The target was 8-oxo-dGTP diphosphatase from Candidatus Terrybacteria: MLEIVPVIVAAIENREGKLLLMKRAPHKKWAPNVWNIVSGHIEENEEPHTAALREIEEETGLDVTLTQEYPIYDVDYEGKTWRTWAYRFQTAQDAPRLNDEHVAYQWVYADEIYSYEILPIVFEDLKQMGYIS

The starting design was a 74-residue minibinder: DLNELIEELTDEEYQEVQRAISPIYREVARKLKAEGLEITMEVFYMMQAVRRKLMRKYAEQVLAERRGRKGGRQ

Co-folded model of the target and the binder:
């Protein structure tokens, strides 16, 4: 069957309830200039929540508070089964410190998400977390 | 290609294009919600395909306006 890949996704909201989207850098081989949320692989022997906090620090540098955990779900995409732990966080900070994987960010209301180019797998994640109806 | 066009935009120009696109999609989402319709993956793909065309159109317009401003002041 398909390879199972354990991953986290983290939706980060500001105090206005806007979701953080980040634009993938042009040098990314896959899906350059497409918008994403925080995500990453769970490392061997790493707890999912710990992986989420690590990825948030690496990708955004934001101080966050966990506000919601979602049931684990699987997404079949590009020949793999992505086993996903999804979390929602809140931050009081106005701006992330992006690493070289992303070149821009935007805080968006849920009804604005459709106006951004996002990956199909991110669409599924956002649907699971209730951002997309 | 579209990525090359996007990469020619400054961040400010990209946001100008995004501001032109966003109201269109906000209205579509509002109308679908009012009708009780879900945005399926199939609808999402169609919306994304249309968005890529709008992005090209508005990015070309912004870049042409930039070029015209420089030429008009010379």
């Amino acid at each position: 069957m398909l390879e199972i890949v354990p991953v986290i996704v983290a939706a980060i909201e500001n105090r206005e309830g806007k979701l953080l989207l980040m634009k993938r850098a042009p040098h990314k081989k896959w899906a350059p200039n497409v918008w994403n949320i925080v995500s990453g692989h769970i490392e061997e022997n790493e707890e999912p929540h710990t992986a989420a906090l690590r990825e948030i620090e690496e990708e955004t540098g934001l101080d966050v508070t966990l506000t919601q955990e979602y049931p684990i779900y699987d997404v079949d995409y590009e020949g793999k089964t992505w086993r996903t732990w999804a979390y929602r966080f809140q931050t009081a900070q106005d701006a992330p410190r992006l690493n070289d994987e992303h070149v821009a960010y935007q805080w968006v209301y849920a009804d604005e998400i459709y106006s951004y180019e996002i990956l199909p797998i991110v669409f599924e994640d956002l649907k699971q977390m209730g951002y997309i109806s | 290609d579209l990525n090359e066009l996007i990469e020619e935009l400054t961040d400010e120009e990209y946001q100008e294009v995004q501001r032109a696109i966003s109201p269109i999609y906000r209205e579509v989402a509002r109308k679908l919600k009012a009708e009780g319709l879900e945005i399926t993956m199939e609808v999402f793909y169609m919306m994304q395909a249309v968005r890529r065309k709008l992005m090209r159109k508005y990015a070309e317009q912004v870049l042409a306006e930039r070029r015209g401003r420089k030429g008009g002041r010379q």

The site centred on the target's stretch from D111 to F123, which runs from a helix through a loop into another helix. It offered aromatic and aliphatic surface (Y114, Y116, I118, P120, F123), acidic side chains (D111, E112, E117) and hydrogen-bonding groups on S115 and the nearby backbone. Binder helices 2 and 3 and the loop between them covered this stretch, while helix 1 and the start of helix 2 met a neighbouring target patch formed by K23, P26, N33 and W35. All structures and outcomes described here were computed, by predicting each complex and assessing its interface, and none was measured.

The first design carried E7N, in helix 1, and with this edit affinity for the target was predicted to increase. The glutamate had rested against target P26 and hydrogen-bonded to target N33. Asparagine, shorter and uncharged, gave up the proline contact but kept the hydrogen bond. This suggested that a compact amide was enough to pair with N33, perhaps at a lower cost in shed water than a carboxylate. The E7N variant became the working design.

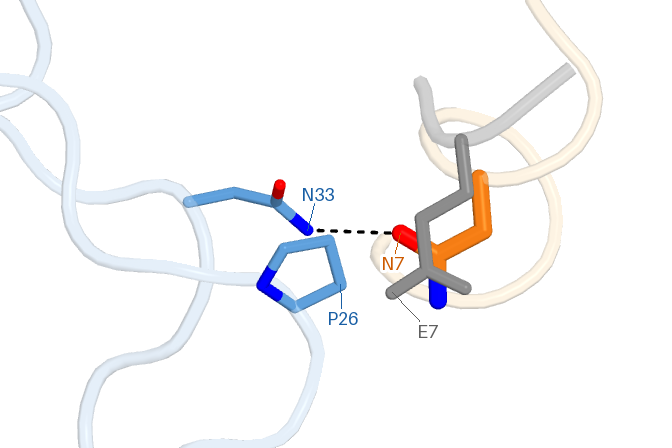
E7N is shown with target P26 and N33, with the old side chain in gray, the new one in orange and the target's residues in blue. In every panel, a dashed line is a polar contact in that particular model; only those that persist from model to model count as bonds in the text.

Given K33R, in helix 2, the next design was expected to bind about as well as the working design. The lysine had made no lasting contact with the target, and the arginine only grazed target D111. The edit kept the positive charge without forming a salt bridge, apparently because the position lay at the rim of the interface. It was not retained.

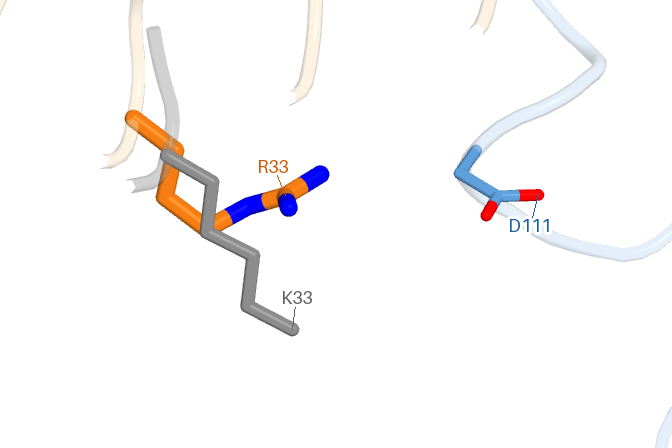
K33R is shown with target D111.

Y25K, also in helix 2, was flagged for a large predicted loss of affinity. The tyrosine had lain against target Y114 and S115, and with lysine in its place the binder could not be positioned on the target with confidence. There were thus no new contacts to interpret. One plausible reading was that a charged, flexible side chain made a poor substitute for a ring covering the target's aromatic surface. The working design kept Y25.

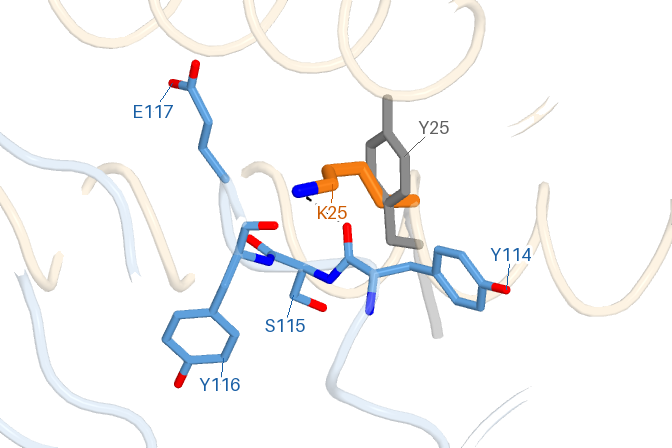
Y25K is shown with target Y114, S115, Y116 and E117.

When the binder underwent R52N, in helix 3, its complex with the target was predicted to form less readily. The arginine had lain alongside target E117 and formed a salt bridge with it, whereas the short, neutral asparagine scarcely reached that residue. Elsewhere, binder I21 gained contact with target S115, and binder Q48 gained a hydrogen bond to the backbone of target Y114. These additions seemingly did not make up for the missing charge pair, and the edit was dropped.

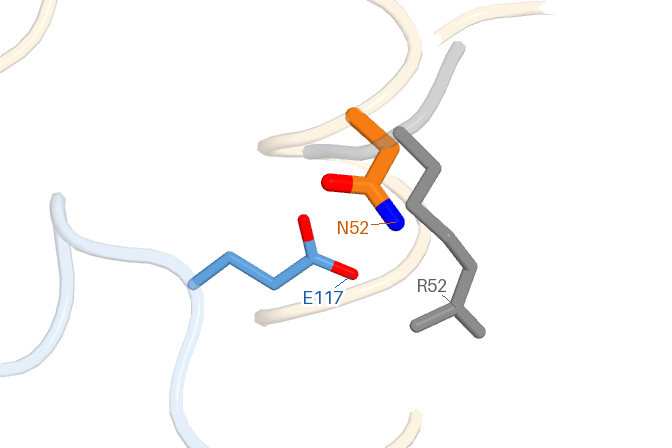
R52N is shown with target E117.

In the computational screen, the combination of Y25M, A29V and Y58F was predicted to strengthen binding. In helix 2, M25 kept the tyrosine's contact with target S115 but not with Y114, while V29 met target Y114 as the alanine had, now with a larger nonpolar side chain. Position 58, in helix 3, had no consistent target contact before or after. Binder Q18 and S22 each lost a hydrogen bond to target S115, although S22 gained one involving the backbone.

Valine may have covered the Y114 ring more fully while methionine preserved an uncharged surface beside it, but the edits came together and none could be credited alone. All three were carried into the working design.

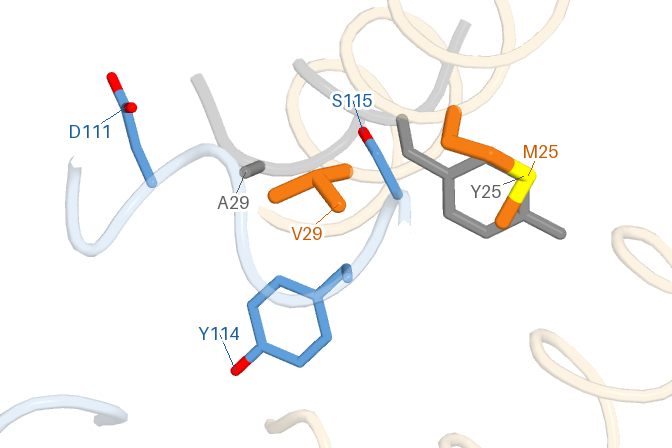
Y25M and A29V are shown with target D111, Y114 and S115.

In silico, the R52P design's affinity declined sharply relative to the working design. Proline made no stable contact with the target, so both the packing and the salt bridge with target E117 disappeared. Binder Q48 also lost its hydrogen bond to the backbone of target I118, and binder R51 no longer packed against target S115. Proline lacks the backbone NH that a helix needs, and distortion of helix 3 may explain why this loss exceeded that seen with asparagine. R52 was kept.

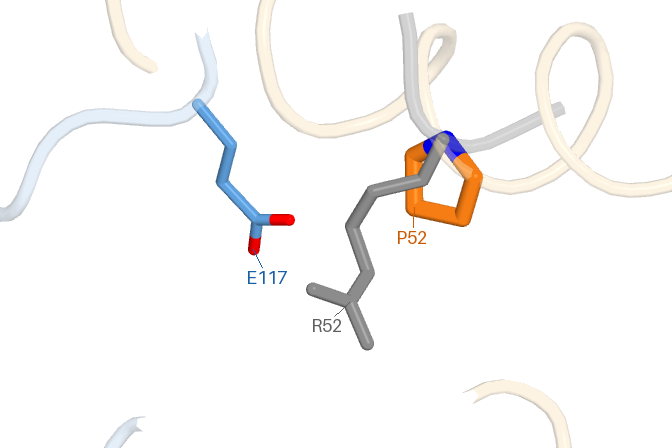
R52P is shown with target E117.

With V50I, in helix 3, predicted affinity for the target stayed about where it was. Neither valine nor the slightly larger isoleucine engaged the target consistently, which fitted a conservative change away from the binding face. Binder F44 picked up contacts with target Y114 and L119, but these brought no evident benefit, and the working design was unchanged.

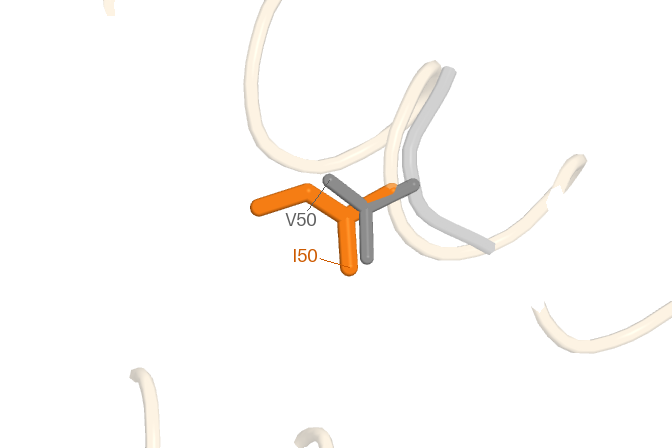
V50I is shown with no target residue near enough to be drawn.

Given Y14E, S22T and M25W, all in helix 2, the design was expected to fall short of the working design in binding the target. Y14 had packed against target K23 and W35 and hydrogen-bonded to W35. Glutamate stayed against K23 and formed a salt bridge with it, but left W35. T22 touched and hydrogen-bonded to target S115, while W25 lay against target Y114 and S115 and hydrogen-bonded to the Y114 backbone.

Binder Q18 also regained a hydrogen bond to target S115, and binder R26 formed salt bridges with target D111 and E112. However, binder M41 came away from target F123, and binder M47 from target Y114. The added polar contacts may have been worth less than the packing lost on aromatic residues, although no single edit could be blamed. None was kept.

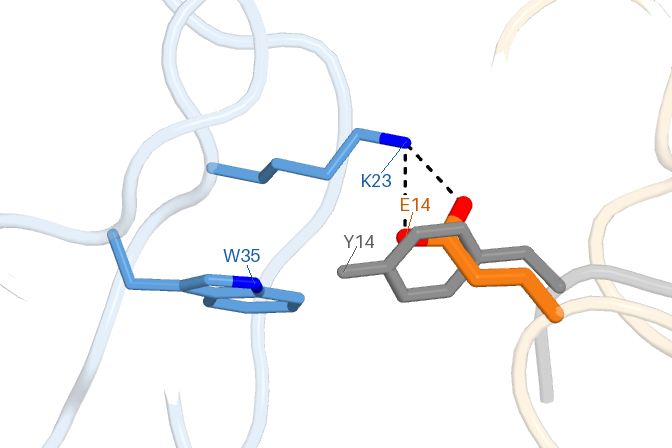
Y14E is shown with target K23 and W35.

F44A, in helix 3, was flagged for a predicted loss of affinity. The phenylalanine had sat against target I118 and F123, whereas alanine reached only F123. Binder Q48 gained contact with F123, but binder I39 lost it, and binder Y14 stopped packing against target W35. Removing the ring probably left this hydrophobic part of the site underfilled, and the edit was discarded.

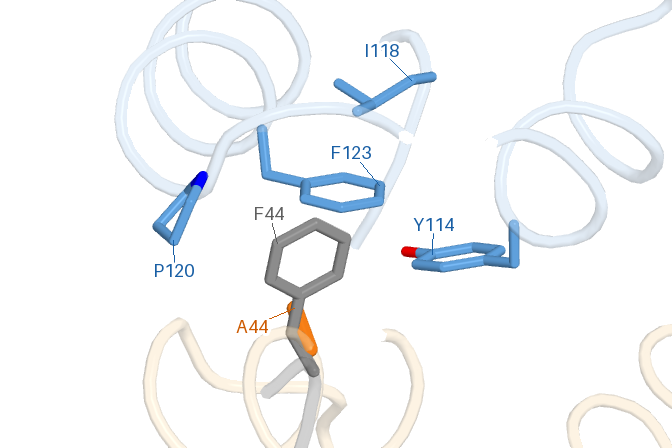
F44A is shown with target Y114, I118, P120 and F123.

When the binder underwent M47L, one turn further along helix 3, the complex was predicted to form more readily. Leucine lay against target Y114 just as methionine had, so the differences in contacts arose around it. Binder F44 now also met Y114, and binder R26 gained packing and a salt bridge with target E112, while a salt bridge between binder E38 and target K127 was lost. The branched, less flexible leucine may have helped its neighbours settle around the target's tyrosine. M47L joined the working design.

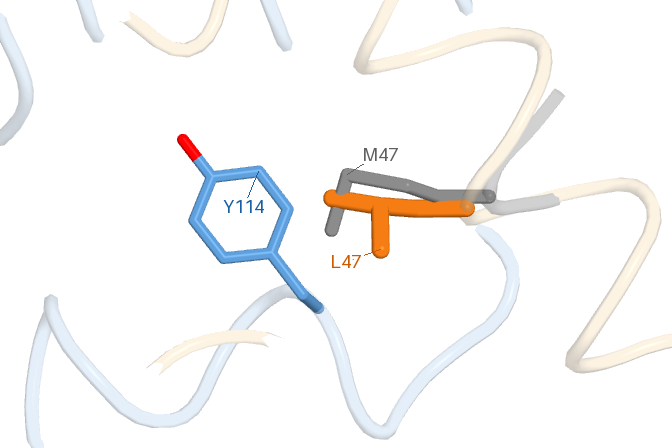
M47L is shown with target Y114.

In the screen, F44V was predicted to weaken binding. In the working design, the F44 ring by now spanned target Y114, I118, L119, P120 and F123, and valine retained only F123. Contacts between binder I39 and target F123, and between binder R51 and target S115, were lost as well. As with alanine, nonpolar character seemed insufficient without the size to reach across the patch. F44 stayed in place.

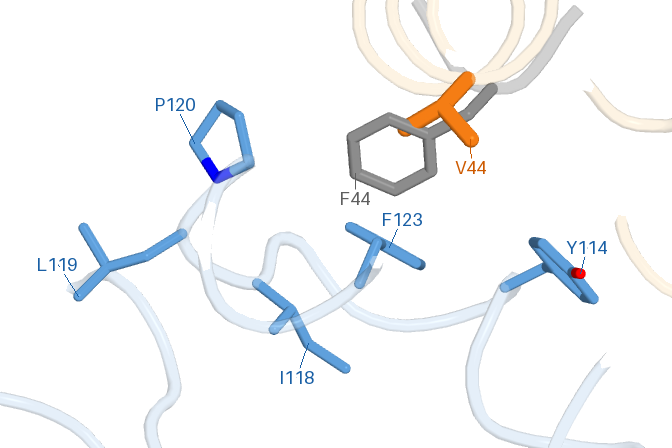
F44V is shown with target Y114, I118, L119, P120 and F123.

In silico, the design combining S22G, L47F and R51E had far lower affinity than the working design. G22, in helix 2, lost the backbone hydrogen bond to target S115 and only brushed that residue. In helix 3, F47 still met target Y114. E51 remained against target S115, Y116 and E117, but it lacked the arginine's hydrogen bond to the S115 backbone and placed a negative charge beside E117. Binder R26 also lost its packing against target E112.

Charge repulsion was a likely contributor, and glycine may have loosened helix 2, but this design did not separate the effects. All three edits were dropped.

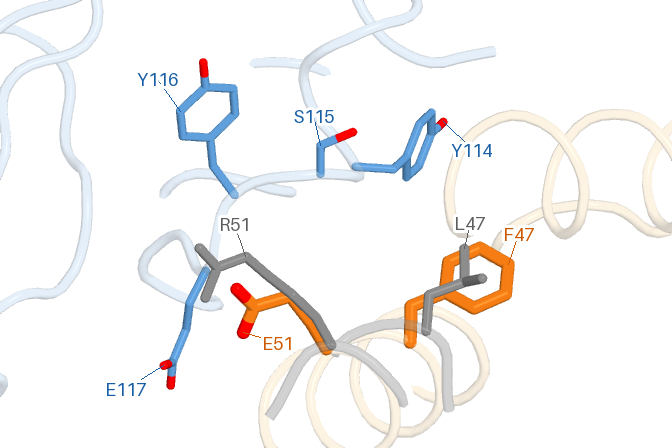
R51E and L47F are shown with target Y114, S115, Y116 and E117.

With Q18E, I21V and I39Q together, affinity for the target was predicted to decrease steeply. In helix 2, Q18 had hydrogen-bonded to the backbone of target S115 and lain against target Y116, while I21 had made only glancing contact with S115. I39, in the following loop, had covered target Y114 and F123. The edited binder had no reliable placement on the target, so the cause remained uncertain. Glutamate cannot donate a hydrogen bond as glutamine does, and a polar residue at 39 would be a poorer match for aromatic rings, so either change might have contributed. The edits were not carried forward.

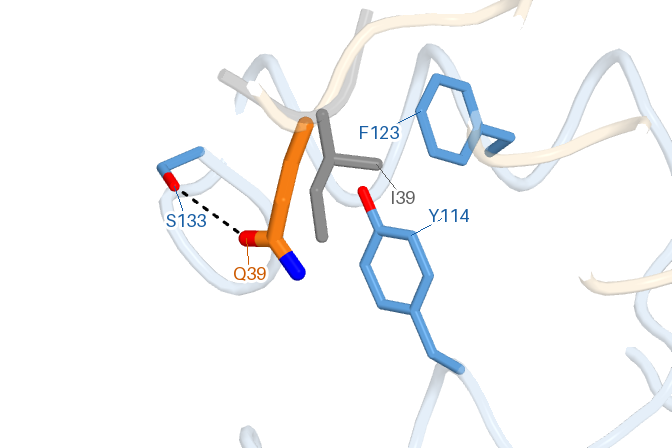
I39Q is shown with target Y114, F123 and S133.

Given N7L, in helix 1, the design was expected to fall far short of the working design in binding. Leucine restored contact with target P26 but could not hydrogen-bond to target N33. The neighbouring binder residue I6 also lost its contact with N33, and binder R26 its packing against target E112. Both glutamate and asparagine at position 7 had bonded to N33, which suggested that this polar link helped hold helix 1 in place and mattered more than touching the proline. N7 was retained.

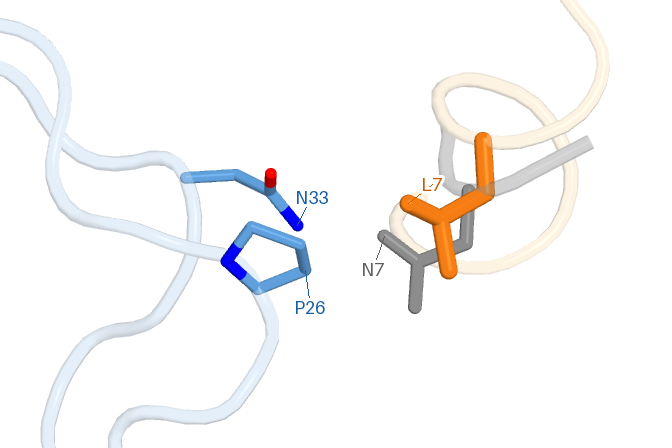
N7L is shown with target P26 and N33.

The combination of E38N, M41L and R51N was flagged for a predicted loss of affinity. In the loop, E38 had only skimmed target K127 and S133, and N38 made no persistent contact. In helix 3, L41 met target F123 as the methionine had. N51 kept the hydrogen bond to the backbone of target S115 but lost the arginine's packing along S115, Y116 and E117. Binder I39 shifted from target F123 to I132, and binder F44 left target Y114.

The result was consistent with the length and charge of R51 mattering beyond its hydrogen bond, although the accompanying edits prevented a firm assignment. The working design was unchanged.

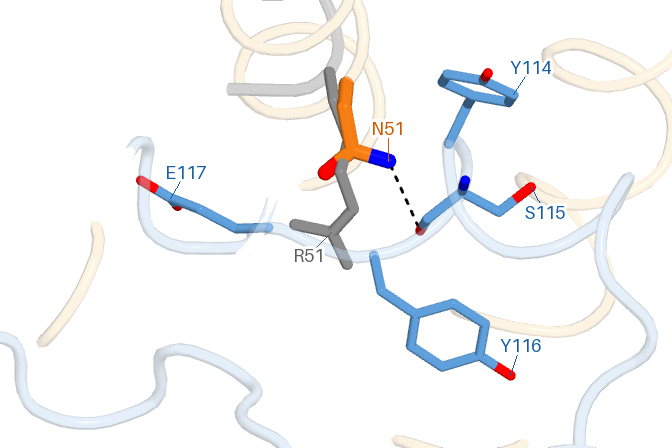
R51N is shown with target Y114, S115, Y116 and E117.

When the binder underwent R26Q, in helix 2, the complex was predicted to form about as readily as before. The arginine's packing and salt bridge with target E112 gave way to marginal contact with target E112 and S115. The contacts alone did not explain why this cost so little, though a salt bridge exposed to water often contributes little net energy. The edit was not adopted.

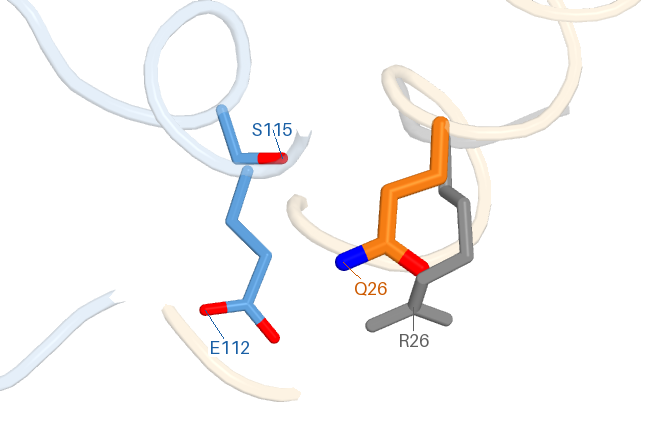
R26Q is shown with target E112 and S115.

In the screen, the loop edit I39M was predicted to leave binding essentially unchanged. Isoleucine had touched target Y114 and F123, whereas methionine met only Y114, and binder R26 lost its packing against target E112. A different hydrophobic side chain appeared to serve here while Y114 remained covered. The working design kept I39.

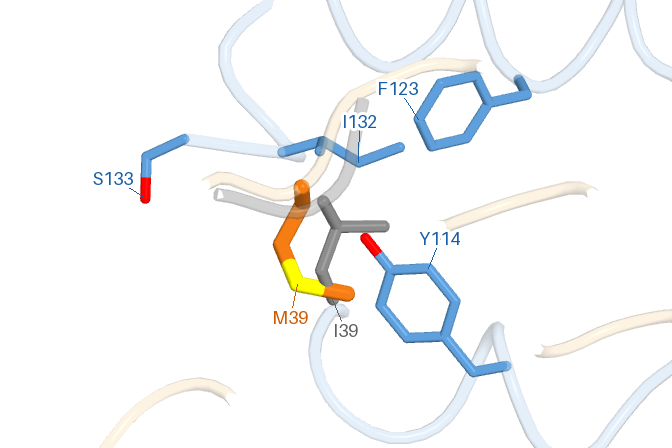
I39M is shown with target Y114, F123, I132 and S133.

In silico, the F44L design's affinity declined relative to the working design. Leucine held on to target Y114 and F123 but did not reach I118, L119 or P120. Binder I39 lost contact with target F123, and binder R26 lost both its packing and its salt bridge with target E112. Together with the alanine and valine results, this suggested that the broad, flat ring fitted the patch in a way that smaller aliphatic side chains could not. The edit was dropped.

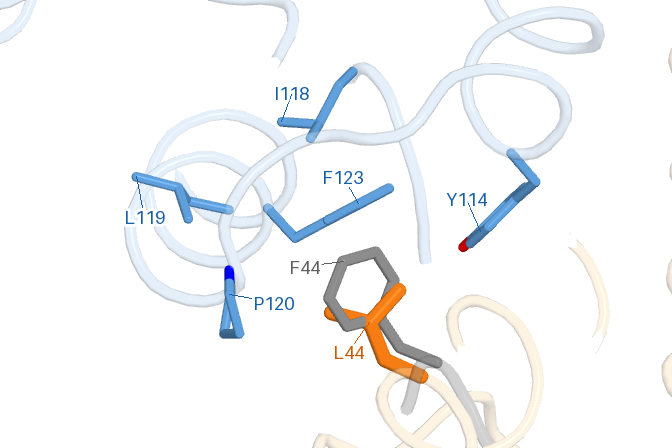
F44L is shown with target Y114, I118, L119, P120 and F123.

The best design overall carried E7N, Y25M, A29V, M47L and Y58F. It was predicted to bind far better than the starting design, and its interface was modelled with confidence.

Its sequence was: DLNELINELTDEEYQEVQRAISPIMREVVRKLKAEGLEITMEVFYMLQAVRRKLMRKFAEQVLAERRGRKGGRQ

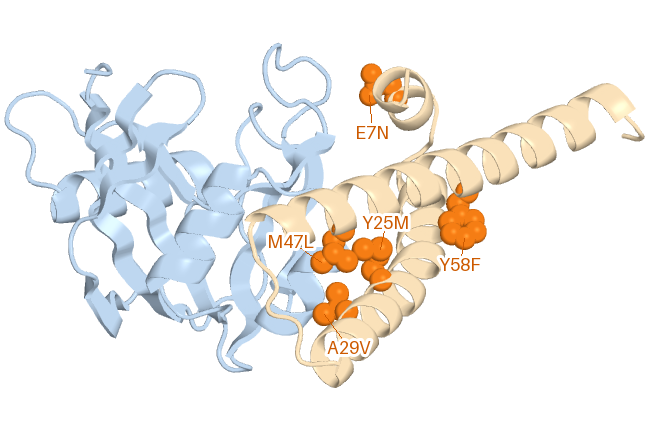
The whole final complex is shown with the target in pale blue, the binder in pale orange and the side chains that differ from the start as orange spheres.

Taken together, the predictions favored a binder that covered the target's hydrophobic surface from Y114 to F123. Phenylalanine at binder position 44 was central, with leucine preferred to methionine at 47 and either isoleucine or methionine accepted at 39. Binder M25 and V29 extended this nonpolar face, though they were favored only as part of a combined change. Among polar contacts, the predictions favored asparagine at 7 to hydrogen-bond with target N33 and arginine at 52 to pair with target E117. Less directly, combined edits supported arginine at 51 along target S115 to E117, glutamine at 18 against the S115 backbone and tyrosine at 14 against target K23 and W35. Binder Q48 also bonded to the target backbone but was never varied, while the edits tried at 26, 33 and 50 made little difference.

The predictions disfavored a smaller side chain at binder position 44, lysine at 25, a nonpolar replacement for the hydrogen-bonding residue at 7, and loss of the arginine at 52, especially to proline. With less certainty, they also argued against an acidic residue facing target E117 and against trading packing on the target's aromatic rings for additional surface salt bridges.